# Tuning a minibinder against Coxiella burnetii ribonuclease 3

Our starting design is a 70-residue minibinder that lays two helices against Coxiella burnetii ribonuclease 3, an enzyme that cuts double-stranded RNA.

Target: MNHLNKLMERLGHQFNNLELLKIALTHCSSGADNNERLEFLGDSVLGFIIASELYQRRPQAREGDLSRMRASMVNGDELAQMSTKLGINEYLQLGVGEQKSGGKRRRSILADALEAIVGAIYIDAGLETCRRCVLNWYGERVDDLSKLSPKKDAKSLLQEWLQARRLPLPTYEVKITGEAHAQTFTVNCYVKGLPHKTEGVNTTRRRAEQIAAKRFLELLDDGKGDGITERDQ

Starting binder: ERYYRYLNRQFYLRDALEALEDFLQARRDYLDGDDDDDDADGRRFRRRRLKDARYDFFDALFNYKDYLRQ

Computed backbone of the complex, before any changes:
Amino acid sequence: MNHLNKLMERLGHQFNNLELLKIALTHCSSGADNNERLEFLGDSVLGFIIASELYQRRPQAREGDLSRMRASMVNGDELAQMSTKLGINEYLQLGVGEQKSGGKRRRSILADALEAIVGAIYIDAGLETCRRCVLNWYGERVDDLSKLSPKKDAKSLLQEWLQARRLPLPTYEVKITGEAHAQTFTVNCYVKGLPHKTEGVNTTRRRAEQIAAKRFLELLDDGKGDGITERDQ
Amino acid sequence: ERYYRYLNRQFYLRDALEALEDFLQARRDYLDGDDDDDDADGRRFRRRRLKDARYDFFDALFNYKDYLRQ
């Protein structure tokens, strides 16, 4: 298929059975022959590839550290970002109602499609081809795995920044919207005595809090003391 | 020193408990969801959210355990 050739070049794999790629790109809103089963397979294959690389490159890391590093590489947001960089959004087969989706729903669809493509490559050409493709997609990130450290999360970093300066702890105010099966958490983060107020939005409370805290830290870095650091309250 | 260690311990414990609550809620949503309405997309979305919430809980739990080992 000529319109898929560019995608196959970006993936690094020319499919022997092109139908596998077409199925991997087909969301369930578009039809019965969709990517659900390939996603199921691809989730396991991707996790194995990344776990295997972490095990080999980080022989001194504890299991908990390995689990955290793997999660940081294969979580939904990371997969959605990688899917976007590979141009997968341009090739998705979506039903009419889903073609206008955006935000978190579209990112979930993109993450699912990337896993399904991993499953499709596995069926088409086996594990070693999958491994080569996946590692190429991660690029320099996988080359740096030997140097990868479990990062402290943004909430922890913000807490430590404030405590080092004897400032009050952050306040996180949570607003929940949406239906019970598709809730959205909106969190505002602020610190008494500082002028900043930041927002994080996500499908879990904690992830929304982490986003708000990360944005708060970014404002502190961008300001570099311009009228907010060292303010005595 | 003891005051800041107390605050940090409570922070990590609270974070782990929040992540646990999020995980249990995501699990209930997945198990009790309305997939019987033929909305398979909703079930897949809840499954991904459950997977992510589980990772968040283990991340918060490891933060707490790591702090206790210091």

On the binder's first helix, F11 rests against target K155 and Q159, while D15 and E18 reach a basic patch formed by target K155, R205 and R206. On the second, R44, R48 and K51 form salt bridges with an acidic cluster, target E39, D43, D112 and E115. Further along, binder D59, F62 and N63 gather around target R68.

All structures and binding effects here are a model's presumably reasonable guesses, not measurements. Each mutant is built on the best design so far, the incumbent.

## 1. N63F and R69Y

The binder carrying N63F and R69Y is predicted to underperform the incumbent. Phenylalanine cannot make N63's hydrogen bonds to target R68 and D153, which may outweigh removing R69's positive charge near target R62. No reliable pose emerges to confirm this.

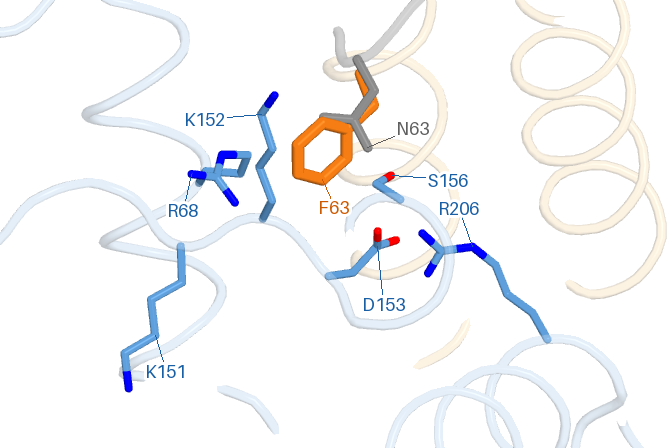
N63F near target R68 and D153, with the old side chain gray, the new one orange and target residues blue. Throughout, dashed lines are the polar contacts of just the one model drawn; the description keeps to bonds found in a majority of the models.

## 2. N8W, F11N, R48Y and D56Q

Per the model, N8W, F11N, R48Y and D56Q together lower affinity. The mutant cannot be placed with confidence, but it gives up much: F11's aromatic packing, R48's salt bridges to target E39, D112 and E115, and D56's bridge to target R207. Any of these could matter.

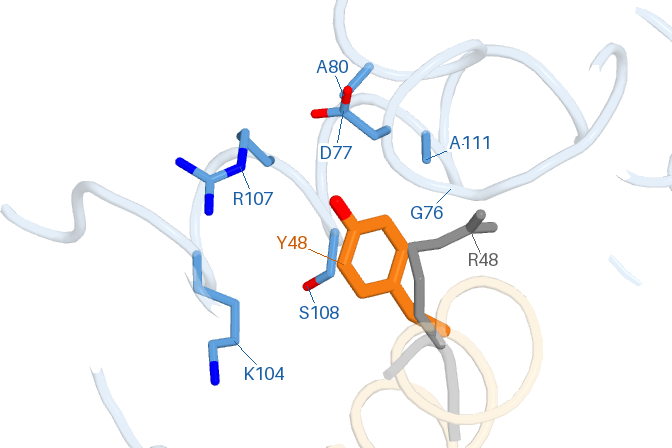
R48Y beside target S108 and A111.

## 3. D15E and N63S

Relative to the incumbent, D15E and N63S leave the predicted association about the same. E15 keeps the salt bridges to target K155 and R206, and S63 still hydrogen-bonds to target R68, though no longer to D153. Similar chemistry seems to do a similar job.

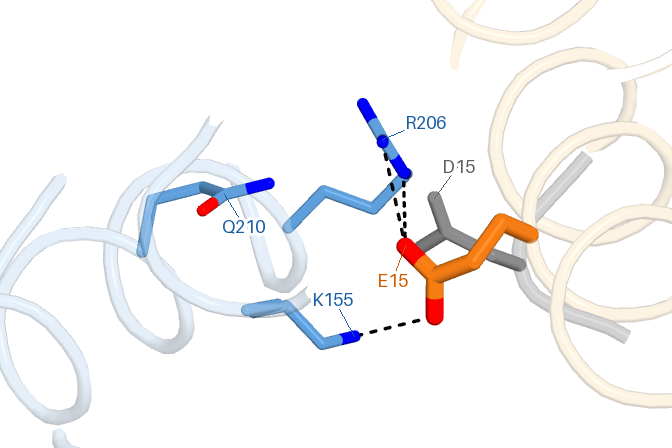
D15E with target K155, R206 and Q210.

## 4. F11Y, D15W, D22Y and D41N

Introduced into the binder, F11Y, D15W, D22Y and D41N roughly conserve predicted affinity. The pose shifts, and Y11 and W15 lean on target R206 as position 15's salt bridges disappear. Neutral N41 hydrogen-bonds to target E98, where aspartate faced a like charge. Gains and losses may cancel.

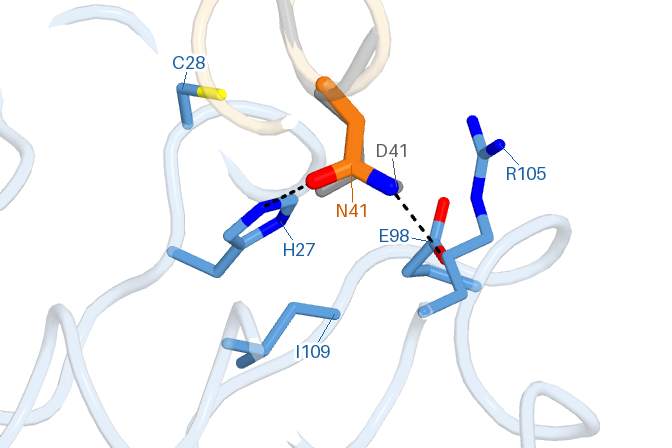
D41N near target H27, E98 and R105, with the old binder laid onto the new pose.

## 5. F11T, R48T, D59W and F62S

With F11T, R48T, D59W and F62S, the binder probably underperforms the incumbent in predicted binding, and its placement is uncertain. Small polar residues replace two interface phenylalanines, while positions 48 and 59 lose their salt-bridging charges. As in mutant 2, F11 and R48 go together, so neither can be singled out.

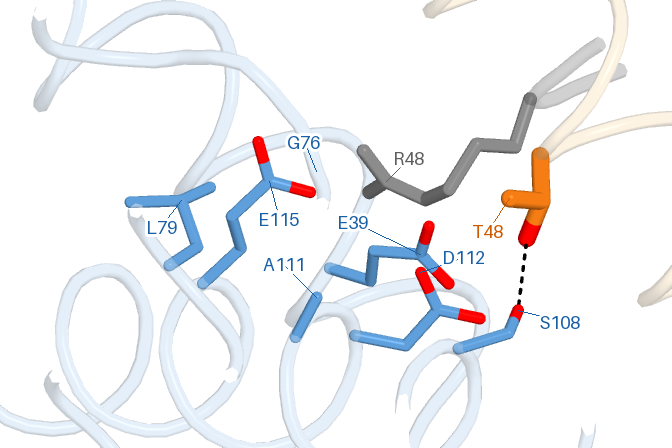
R48T near target E39, D112 and E115.

## 6. E18Q and D41E

Per the model, E18Q and D41E boost affinity. Q18 surrenders salt bridges to target K155 and R205, but still rests on R205 and no longer puts a negative charge near target E209. E41 lies against target R105, losing that salt bridge and its contacts with target H27 and C28, but escaping target E98. Relief from repulsion plausibly outweighs the lost bridges. Both mutations carry forward.

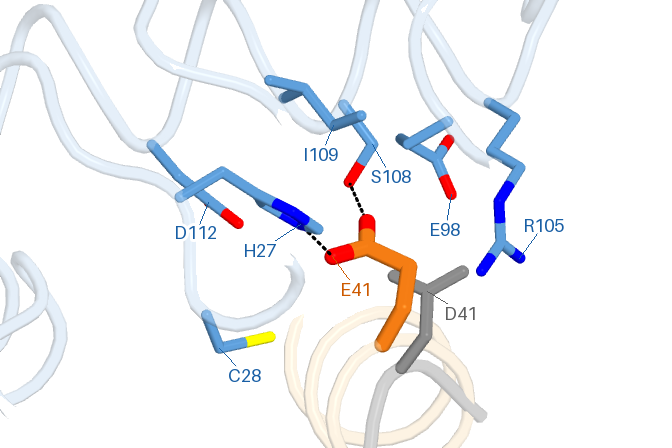
D41E among target H27, E98 and R105.

## 7. R44Q and D59Q

Relative to the new incumbent, R44Q and D59Q barely alter the modelled association. Q44 hydrogen-bonds to target N35 and E39 but loses the bridges to E39 and D112. Q59 stays against target R68 and R206, without salt bridges and without repelling target D153. One change could be masking the other.

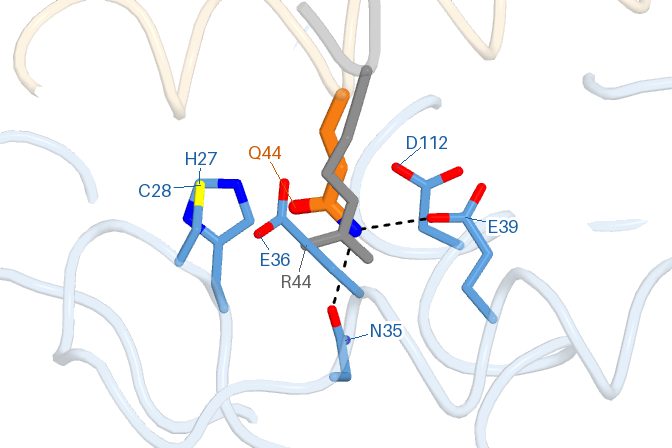
R44Q with target N35, E39 and D112.

## 8. N8M, G33A, R44Q and R49N

Introduced together, N8M, G33A, R44Q and R49N probably compromise predicted affinity. M8 trades hydrogen bonds for packing against target Q159 and E160, while A33 and N49 make little or no contact. Q44 again forfeits the bridges to the acidic cluster, making it a reasonable suspect.

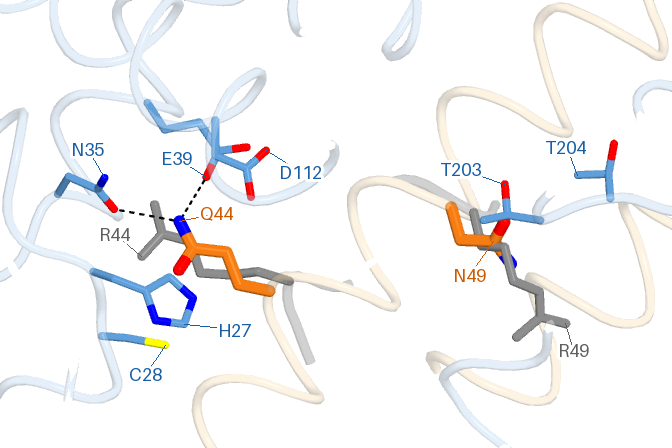
R44Q and R49N with target E39, D112, T203 and T204.

## 9. N8M, A40G, G42A and D59Q

The binder carrying N8M, A40G, G42A and D59Q is expected to roughly match the incumbent. M8 again meets target Q159 and E160, A42 reaches target H181, and Q59 lies against target R68 and A71. Binder D52 loses its bridge to target R207, however, and glycine at 40 may loosen the helix, perhaps offsetting the new packing.

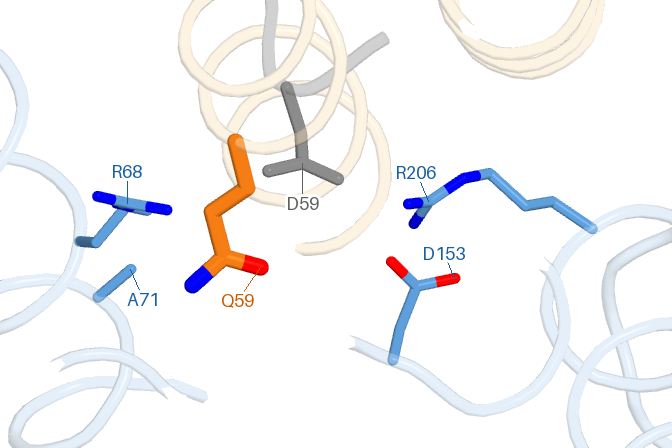
D59Q near target R68, A71 and D153.

## 10. D15E and D35A

Per the model, D15E and D35A lower affinity, leaving no dependable pose. D15 bridged target K155 and R206, yet glutamate was tolerated there in mutant 3, and loop residue D35 had no lasting target contact. The contacts do not explain this result.

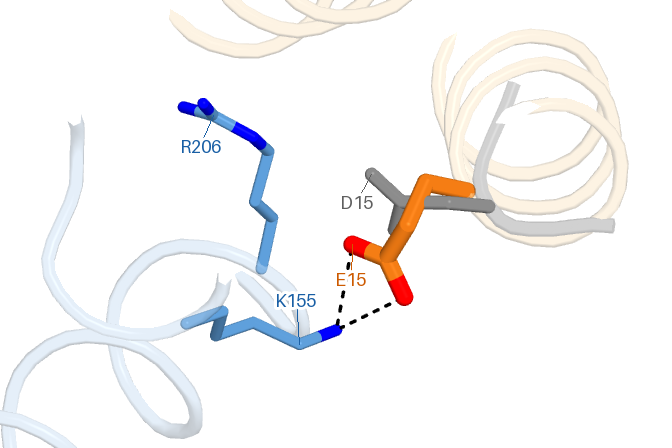
D15E beside target K155 and R206.

## 11. D15E, D39Y, R44K and Y55I

Relative to the incumbent, D15E, D39Y, R44K and Y55I probably weaken the computed association. In a shifted pose, E15 keeps its bridges and Y39 finds no partner. K44 holds only target D112, and I55 loses tyrosine's contact with target A71. Lysine preserves charge, but may be unable to span target N35, E39 and D112 as arginine's broad tip does.

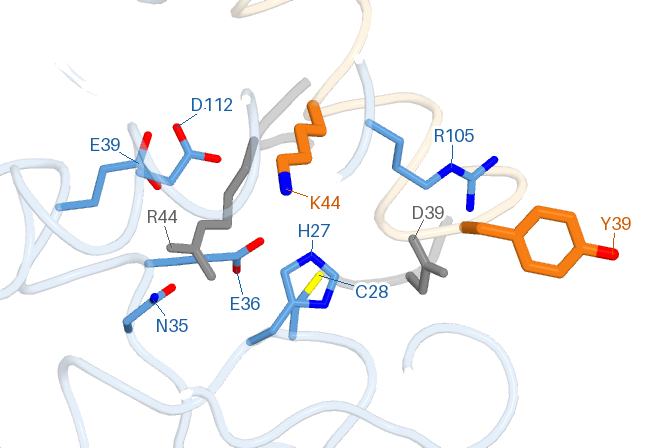
R44K and D39Y with target N35, E39 and D112.

## 12. N8M, D29Q, R49N and D59Q

Introduced into the binder, N8M, D29Q, R49N and D59Q improve predicted affinity. M8 stretches across target Q159, E160 and Q163. Q29 hydrogen-bonds to the backbone of target A180 and touches H181, where aspartate had no stable contact. Q59 bonds to the backbone of target R68 and removes the charge conflict with D153, while N49 stays peripheral.

N8M and D59Q brought no net gain in mutant 9, so the benefit may depend on Q29 or on the combination. All four carry forward.

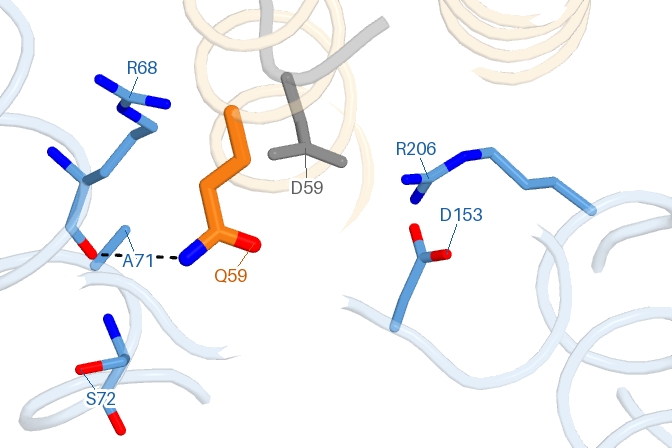
D59Q among target R68, A71, D153 and R206.

## 13. M8N, Q18E, Q29D and Q59D

The binder carrying the reversions M8N, Q18E, Q29D and Q59D is predicted to fall far below the incumbent. E18 and D59 regain salt bridges, but also their unfavorable neighbors, target E209 and D153. N8 swaps packing for hydrogen bonds, and D29 disengages. Salt bridges bought beside like charges appear to be poor compensation for the neutral contacts lost.

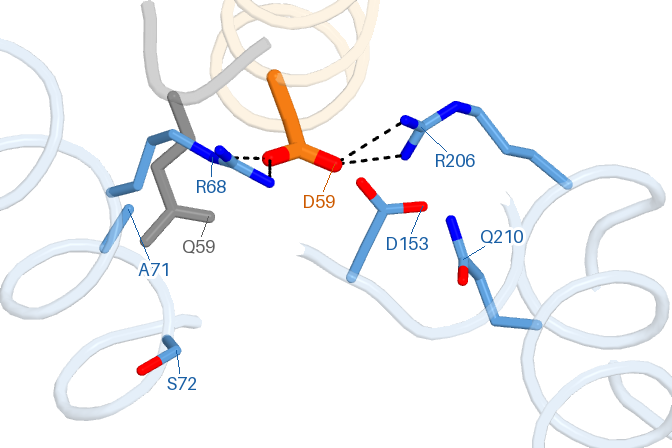
Q59D with target R68, D153 and R206.

## 14. L7G, R46L, A53T and N63G

Per the model, L7G, R46L, A53T and N63G boost affinity. L46 settles against target H181 and T53 against target T204. Both glycines give up contacts, but binder Y3 now meets target R166, and Y4 gains target E160 and A164. Removing L7's bulk may let those rings settle, though no mutant isolates that effect. All four join the incumbent.

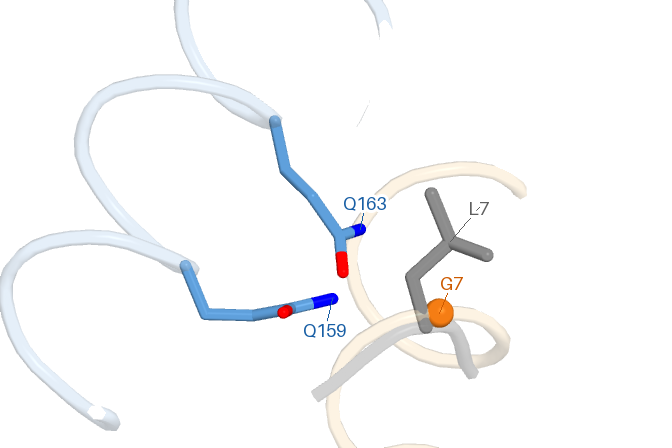
L7G opposite target Q159 and Q163.

## 15. G7L, M8N, Y55D and G63S

Relative to this incumbent, G7L, M8N, Y55D and G63S leave the predicted association essentially unchanged. L7 returns to target Q163, N8 hydrogen-bonds to target Q159, and D55 keeps target A71 while losing V74 and N75. These positions seem tolerant, which suggests the glycines are not essential to the previous gain.

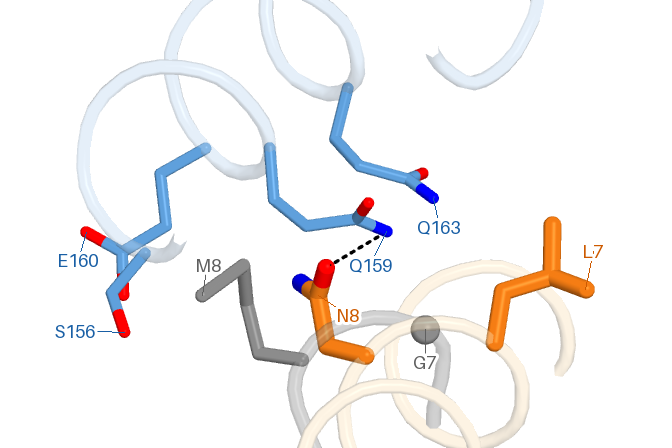
M8N and G7L near target Q159, E160 and Q163.

## 16. E1D, Q29E, D39S and R44Q

Introduced together, E1D, Q29E, D39S and R44Q severely compromise predicted affinity. The shorter D1 loses a salt bridge to target R166, S39 lets go of target H181, and E29 adds charge with hardly any contact. Q44 once more replaces bridges to the acidic cluster with hydrogen bonding. Since mutant 7 absorbed R44Q, the large drop may reflect several losses adding up.

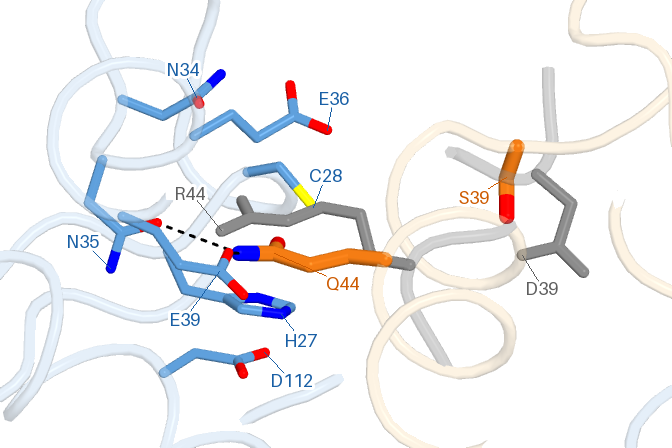
R44Q and D39S with target C28, N35, E39 and D112.

## 17. Y12S, A40V, L46H and N49A

With Y12S, A40V, L46H and N49A, the binder is expected to underperform the incumbent. V40 gains target C28 and H46 retains target H181, but S12 no longer reaches target S156, and A49 drops a marginal contact. Binder Y3 and Y4 also lose packing, so a looser aromatic grip along the first helix is one plausible cause.

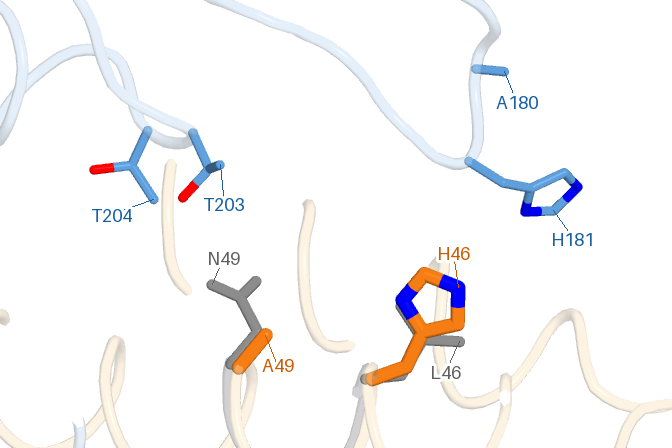
L46H and N49A near target H181, T203 and T204.

## 18. F11Y, D15E, L46F and Q59D

Per the model, F11Y, D15E, L46F and Q59D lower affinity. Y11 adds hydrogen bonds to target K155 and S156, and F46 covers target A180 as well as H181. However, D59 puts a negative charge back beside target D153, and E15 exchanges that acidic neighbor for target E209. Repulsion may outweigh the added contacts.

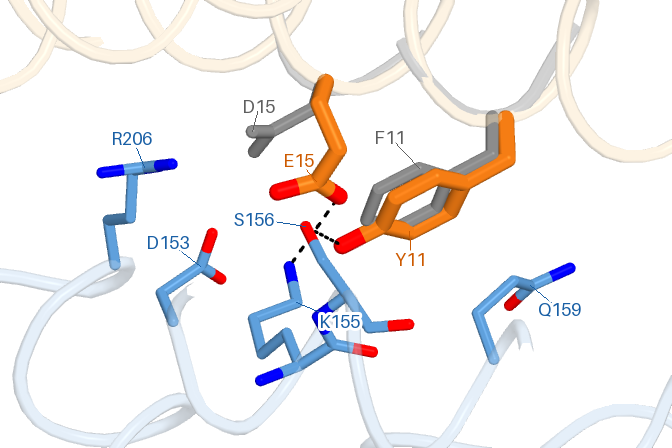
F11Y and D15E with target K155, S156 and R206.

## What this target wants

The best design is mutant 14: ERYYRYGMRQFYLRDALQALEDFLQARRQYLDGDDDDDDAEGRRFLRRNLKDTRYDFFQALFGYKDYLRQ

It carries L7G, N8M, E18Q, D29Q, D41E, R46L, R49N, A53T, D59Q and N63G. Its predicted binding is far better than the starting design's, with moderate confidence in the modelled interface.

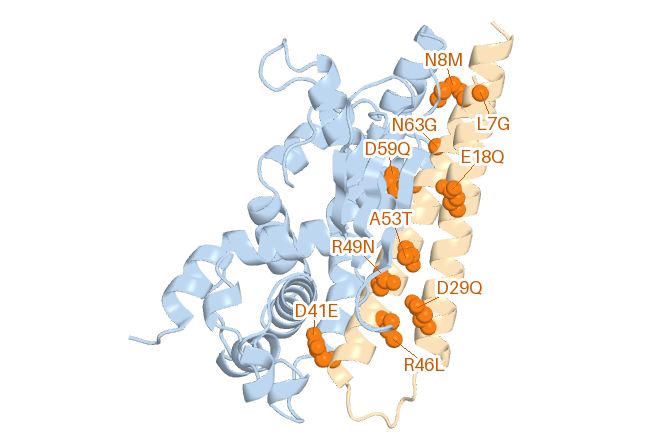
The final complex, with the target pale blue, the binder pale orange and side chains that differ from the start as orange spheres.

The predictions favor a positive center on the second helix, where binder R44, R47, R48 and K51 face the target's acidic cluster. Mutants replacing R44 or R48 never come out ahead, although all carry other changes too. Binder D15, D52 and D56 supply the opposite charge for target K155, R206 and R207.

Where the target mixes charges, the favored designs often use neutral polar side chains: glutamine at binder 18, near target R205 and E209, and at 59, near target R68 and D153. They also keep aromatic packing at binder 3, 4, 11, 12, 45 and 62, with leucine at 46 against target H181 and threonine at 53 against target T204. Binder positions 7, 8, 55 and 63 look more forgiving.

The predictions argue against removing the central arginines, shrinking binder F11, Y12 or F62, and restoring acids at 18, 29 and 59. On this surface, a possible salt bridge is best weighed against any like charge sitting next to it.